# A nanobody against a bacterial RNA polymerase sigma factor

A tyrosine flanked by an arginine and a tryptophan marks this site on a bacterial RNA polymerase sigma factor. Around it, helices present leucines and further arginines, and the chain ends in a short loop.

Target sequence: DDLTLQEALNGFLGMLGEEKRNIFLRRYWYLDSVAEIAKRFGVSQSKVKTTLFRIRKQLREYLRKEGYTV

Starting nanobody: QVQLVESGGGLVQAGGSLRLSCAVSGRSISRYYVGWFRQAPGKEREFVATIIGSDGIKLYADSVKGRFTISRDTAKNMVFLQMNSLKIEDTALYYCAVGLLPLRRAAYLDDAYDYWGQGTQVTVSS

Predicted structure:
Amino acid sequence: DDLTLQEALNGFLGMLGEEKRNIFLRRYWYLDSVAEIAKRFGVSQSKVKTTLFRIRKQLREYLRKEGYTV
Amino acid sequence: QVQLVESGGGLVQAGGSLRLSCAVSGRSISRYYVGWFRQAPGKEREFVATIIGSDGIKLYADSVKGRFTISRDTAKNMVFLQMNSLKIEDTALYYCAVGLLPLRRAAYLDDAYDYWGQGTQVTVSS
């Protein structure tokens, strides 16, 4: 259900390094643009996009191992 | 494999209406978010509307509020976009997309979606 999936998401975020977690939250929780995130973290927009792509891949793998259909 | 197929596009005069359909296969849509995006030539793809989760919450871009209505038929695994009072600026290739990850808060961001259709062209003439 939604609460269990949210708990799994929170567990995943807890395992990320601080910078990756913060980038993920700025994008998907606070809804910042890639440009805003790049400026905030002092990295290129390409680096932000690559980082987000890799985190989403890791999240999908994590959720699949936890038994979720994603 | 998740596949999405859009249909219902075409040529219509300004002020007219069209109904787009998105058939989703490979996953039930009832717990996920399915949205519509559009892209005009030379422009960035932009959010149009999304329908989210089992409660069916609907979100719309400001530019289409009051003119477009998103809906779904979970038994047929289909999502629809009723487009009324069409304007020339609505001309675009319209895509449907589904997001499977628990990122529904970000459902108006295109990188929150995992699978995309090929698009259906909507052309609004004066």

All structures and changes in binding described here are computer predictions, with no laboratory measurement behind them. Numbering is sequential along each chain and follows no antibody scheme. Each step mutates the reference, meaning the best design so far, and is compared with it.

## Step 1: I52S/R105Y

With I52S in CDR2 and R105Y in CDR3, predicted affinity falls sharply. Binder I52 has no lasting contact, while R105 lies against target W29 and hydrogen-bonds to its backbone. The variant cannot be placed reliably, and neither mutation can be singled out.

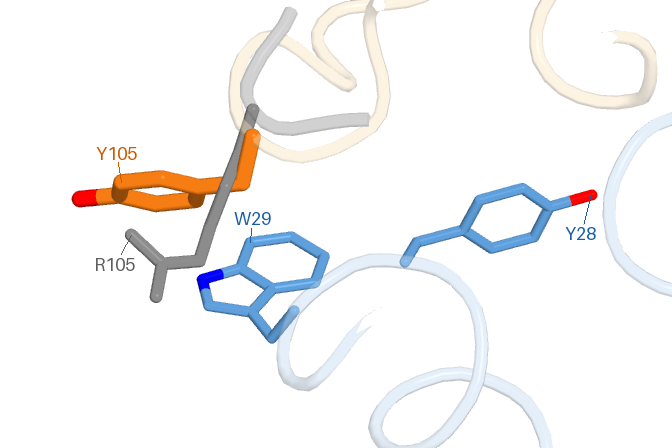
R105Y beside target Y28 and W29, with the old side chain gray, the new one orange and the target's residues blue. Only one of the repeated predictions is pictured each time, with dashes for its possible hydrogen bonds; only those that persist from model to model count as bonds in the text.

## Step 2: R31N/P102I

R31N in CDR1 with P102I in CDR3 gives a much poorer predicted binder. The proline nestles among target L5, L9 and L63, whereas isoleucine only grazes Q6 and L9, and the new asparagine just brushes L5. The nanobody shifts, and its L101 leaves target R56, L59 and R60.

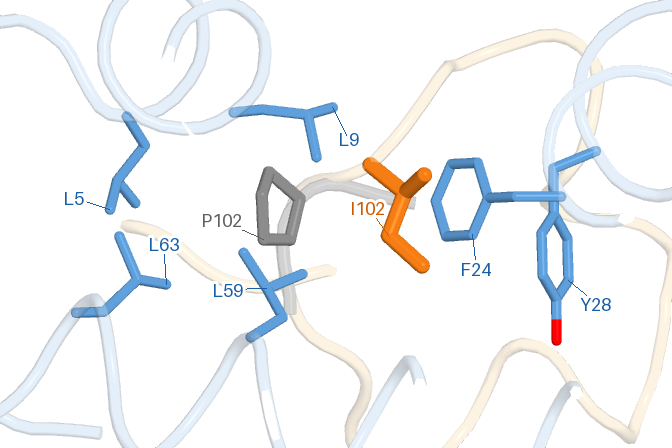
P102I among target L5, L9, F24, Y28, L59 and L63.

## Step 3: Y32L/L103I

Y32L in CDR1 and L103I in CDR3 lower predicted affinity steeply. Leucine lacks the hydroxyl of Y32, and the hydrogen bond to the backbone of target T69 disappears. I103 keeps target F24 and Y28 but trades R56 for L9 and W29. Either change could be responsible.

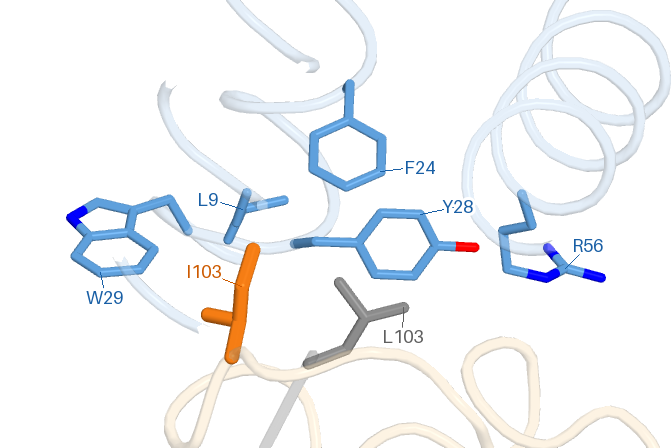
L103I with target L9, F24, Y28, W29 and R56.

## Step 4: I57T

I57T, in CDR2, makes a better predicted binder and is carried forward. Neither side chain holds a steady contact with the target, so the contacts leave the gain unexplained.

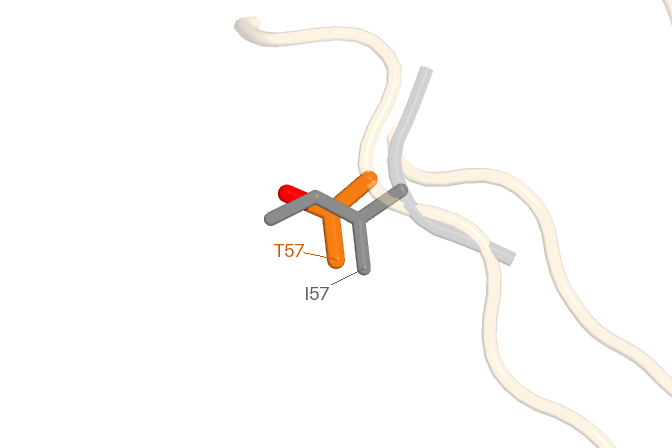
I57T, with no target residue near enough to be drawn.

## Step 5: S54G/L101G/L109V

Predicted affinity for S54G/L101G/L109V falls a long way, and no dependable binding mode emerges. In the reference, CDR2's S54 hydrogen-bonds to target D2. In CDR3, L101 covers target R56, L59, R60 and V70, and L109 meets target R27 and L31. Shrinking all three plausibly removes too much contact surface.

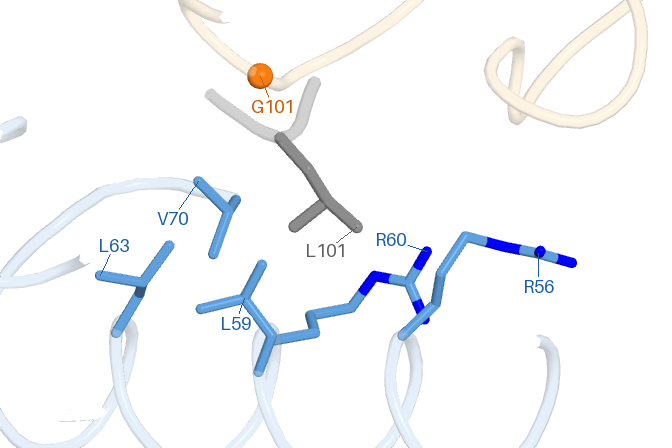
L101G overlaid on the earlier pose, near target R56, L59, R60, L63 and V70.

## Step 6: R31N

On its own, R31N yields a far poorer predicted binder. Neither residue engages the target steadily, so the effect appears indirect. Binder R27 leaves target T69, and binder L100 and L101 leave V70, despite a new salt bridge from binder D114 to target R56.

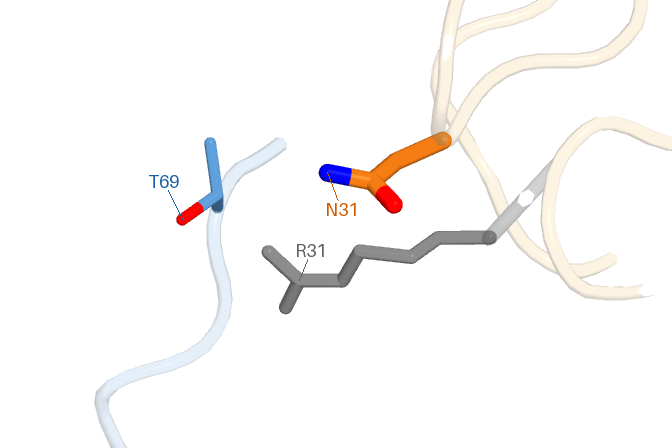
R31N near target T69.

## Step 7: L103M/L109V/A112T

The CDR3 trio L103M/L109V/A112T brings a large fall in predicted affinity. Methionine retains target F24 and Y28 but loses R56, and the shorter V109 scarcely reaches target R27 and L31. T112 sits more fully against target Y28, yet binder D111 loses its backbone hydrogen bond to that tyrosine.

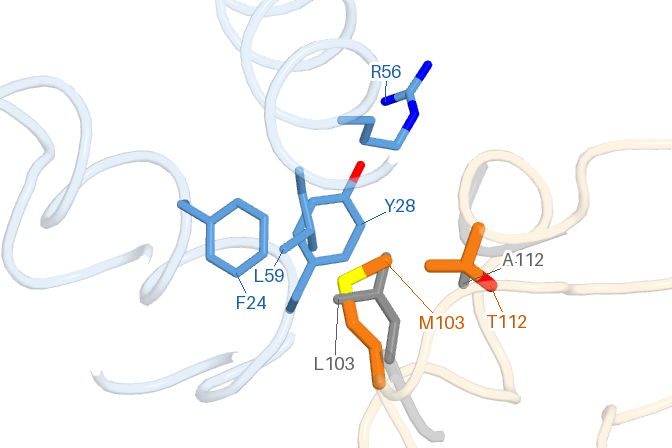
L103M and A112T with target F24, Y28, R56 and L59.

## Step 8: P102V

P102V alone is a much poorer predicted binder. Of target L5, L9 and L63, valine keeps only L9, and the neighbouring binder L101 loses target R56, R60 and V70. In this reference, proline's rigid ring may help seat the loop.

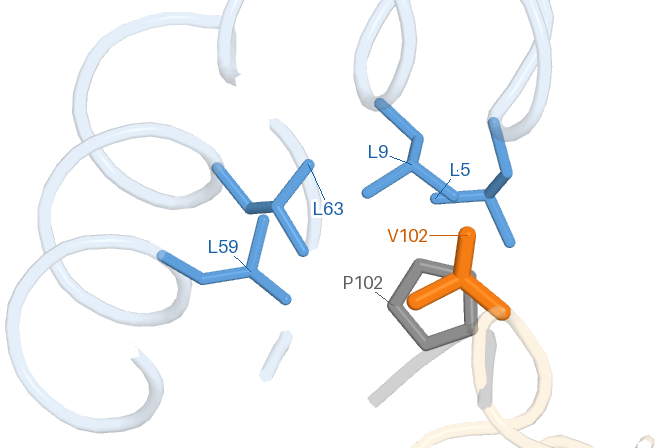
P102V facing target L5, L9, L59 and L63.

## Step 9: D111G

D111G cuts predicted affinity drastically, leaving the nanobody's placement uncertain. This CDR3 aspartate forms salt bridges with target R27 and R56 and hydrogen-bonds to Y28. Glycine removes the charge and loosens the backbone, which suggests that the aspartate anchors the loop between the arginines.

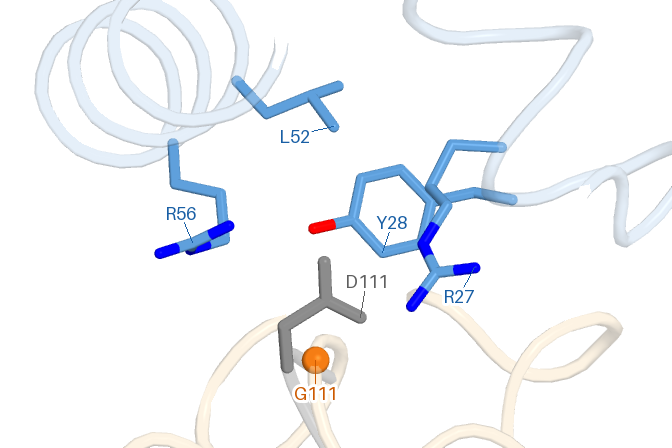
D111G with target R27, Y28, L52 and R56.

## Step 10: G26S/I52S

With G26S in CDR1 and I52S in CDR2, predicted affinity rises, and both join the reference. S26 only skims target T69 and S52 makes no steady contact, but the pose changes. Binder R31 now meets target Y68, Y32 meets L5, and L100 meets R60. Binder R27 also moves away from target R64, perhaps easing repulsion between positive charges. Neither mutation can take sole credit.

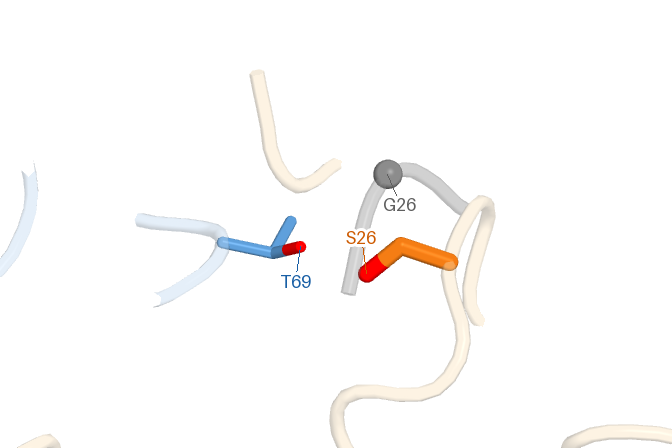
G26S near target T69, with the old binder overlaid on the new pose.

## Step 11: L100I/A106M/D111Y

L100I/A106M/D111Y, all in CDR3, is a far poorer predicted binder with no trustworthy pose. In the reference, L100 rests on target R60, L63 and V70, A106 touches Y28, and D111 pairs with target R27. Losing that charge is a likely cause, given step 9, though the other mutations may contribute.

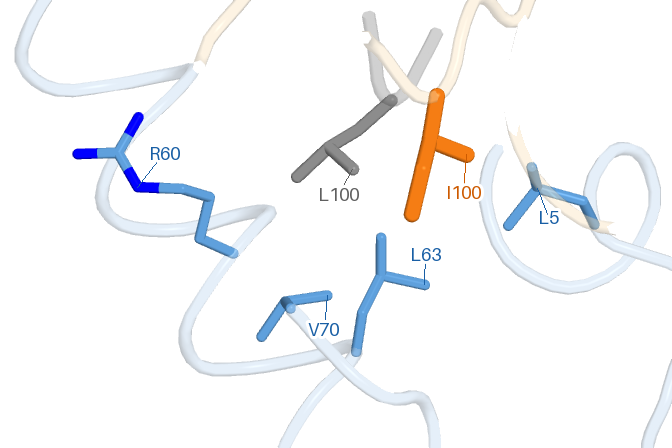
L100I overlaid on the earlier pose, near target L5, R60, L63 and V70.

## Step 12: R31N/P102V/R105Y

R31N/P102V/R105Y is a better predicted binder and becomes the reference. Binder residue 31 leaves target Y68 to touch V70 and hydrogen-bond to the T69 backbone, a bond that binder Y32 gives up. V102 holds target L5 and L9 but not Q6. Y105 lies against target W29 without the arginine's hydrogen bond.

All three mutations appeared in earlier losing variants, R31N and P102V each alone. Their combination, or the pose reached in step 10, may explain the reversal.

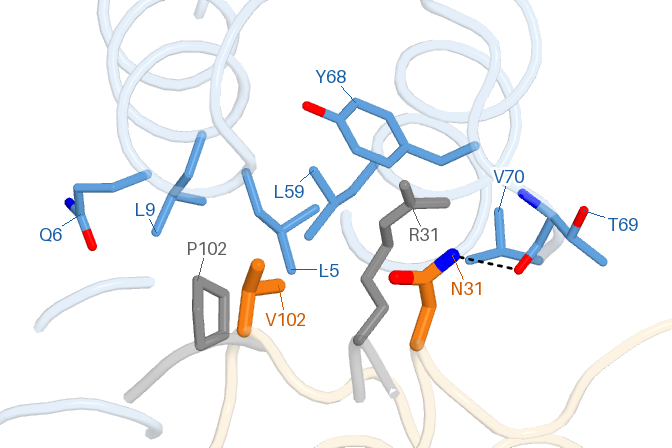
P102V and R31N with target L5, Q6, L9, L59, Y68, T69 and V70.

## Step 13: S28G/L100R

For S28G/L100R, predicted affinity plunges and the binding mode is unresolved. Binder S28, in CDR1, only brushes target T69, but L100 sits among target L59, R60, L63 and V70. Arginine would bring positive charge into a largely nonpolar patch beside R60, making it the likelier cause.

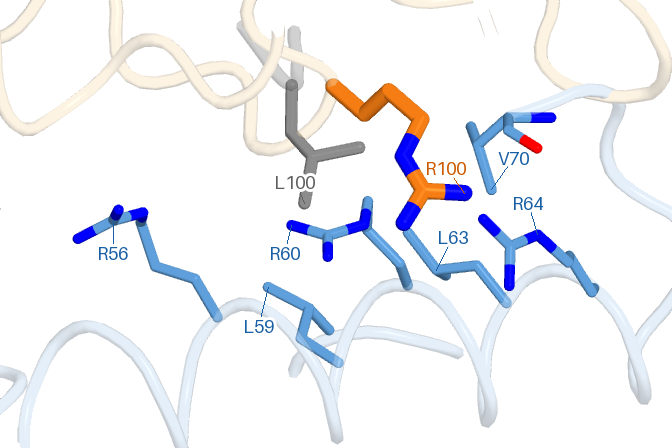
L100R overlaid on the earlier pose, near target R56, L59, R60, L63, R64 and V70.

## Step 14: Y32F

Y32F leaves predicted affinity essentially unchanged, and the reference keeps its tyrosine. Both rings rest against target V70. With N31 now bonding to the target's backbone, the hydroxyl seems dispensable.

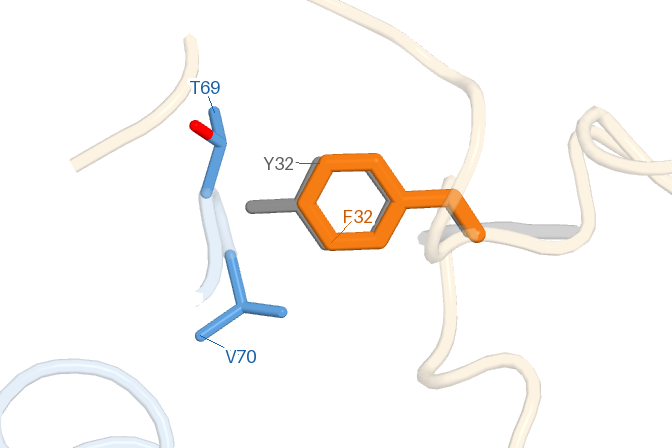
Y32F beside target T69 and V70.

## Step 15: L100A/R104E

The CDR3 pair L100A/R104E makes a much poorer predicted binder that cannot be positioned with confidence. Alanine is probably too small to span target L59, R60, L63 and V70. Binder R104 only grazes target Q6, but its charge reversal could also matter.

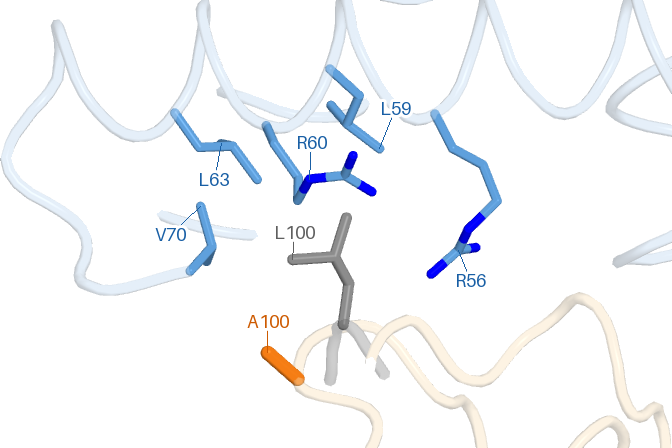
L100A facing target R56, L59, R60, L63 and V70.

## Step 16: D111F/D114E/Y115F

D111F/D114E/Y115F, at the end of CDR3, lowers predicted affinity greatly, and the pose becomes unreliable. In the reference, D111 pairs with target R27, D114 pairs with R56 and R60, and Y115 hydrogen-bonds to R60 and R64. The phenylalanines remove a charge and a hydroxyl while glutamate lengthens the remaining acid, probably disrupting this polar network.

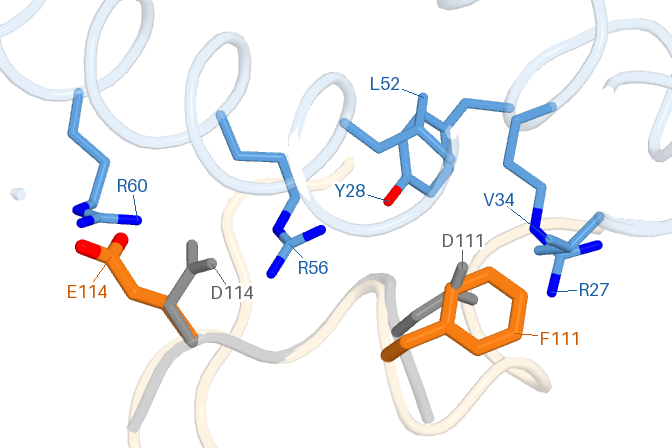
D111F and D114E overlaid on the earlier pose, near target R27, Y28, V34, L52, R56 and R60.

## Step 17: R27D/L100R/Y108D

R27D/L100R/Y108D is a far poorer predicted binder, without a credible placement. The reference uses its CDR1 R27 to hydrogen-bond to target T69 and its CDR3 Y108 to cover target L31. Charges at binder positions 100 and 108 would both face nonpolar surface, though their individual costs are unknown.

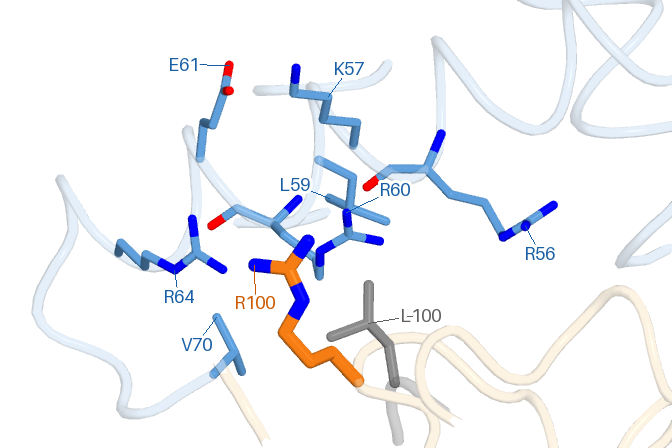
L100R overlaid on the earlier pose, near target R56, K57, L59, R60, E61, R64 and V70.

## Step 18: Y32L/D111I

Y32L/D111I sends predicted affinity sharply down, and no convincing complex forms. Leucine replaces the ring that meets target V70, and isoleucine cannot form the salt bridge to target R27. That lost charge fits the other results at position 111, although Y32L may add to the damage.

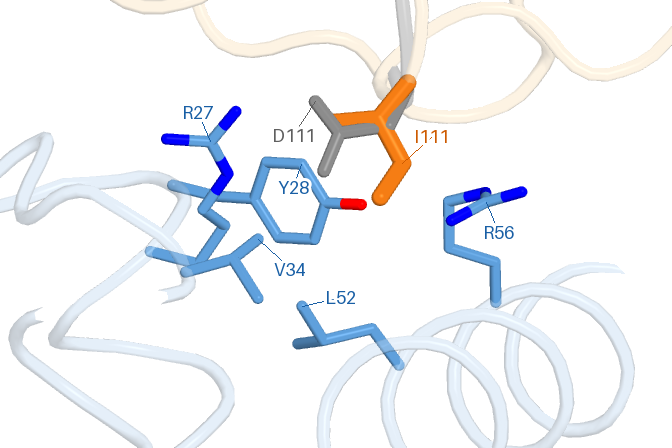
D111I overlaid on the earlier pose, near target R27, Y28, V34, L52 and R56.

## The final design and what the target wants

The best design comes from step 12 and carries G26S/R31N/I52S/I57T/P102V/R105Y. It is a far better predicted binder than the starting nanobody, with a confidently modelled interface.

Final sequence: QVQLVESGGGLVQAGGSLRLSCAVSSRSISNYYVGWFRQAPGKEREFVATISGSDGTKLYADSVKGRFTISRDTAKNMVFLQMNSLKIEDTALYYCAVGLLVLRYAAYLDDAYDYWGQGTQVTVSS

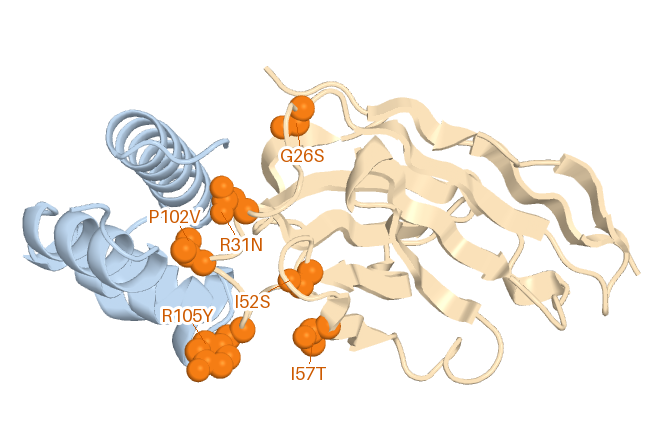
The final complex, with the target pale blue, the binder pale orange and side chains that differ from the start as orange spheres.

The predictions favor a CDR3 that offers acids to the target's arginines and nonpolar side chains to its leucines and rings. Binder D111, opposite target R27, has the clearest support: every variant replacing it fares far worse, including a single mutant. D114 and Y115 extend the polar network across target R56, R60 and R64.

Binder L100 fills the patch around target L59, L63 and V70, and L103 meets F24, Y28, W29 and R56. Leucine is favored at both, although replacements were tried only alongside other mutations. Binder L101 and V102 cover the target's L5/L9 patch, A106 and A112 touch Y28, and Y105 and Y108 cover W29 and L31. In CDR1, N31 bonds to the backbone of target T69, and either tyrosine or phenylalanine at 32 serves against V70.

The predictions argue against removing the acid at binder position 111, shrinking or charging L100, and stripping the side chain from L101. They also caution against treating positions 31, 102 and 105 independently, since the residues favored there help only in combination, and only on the later reference, among the variants tried.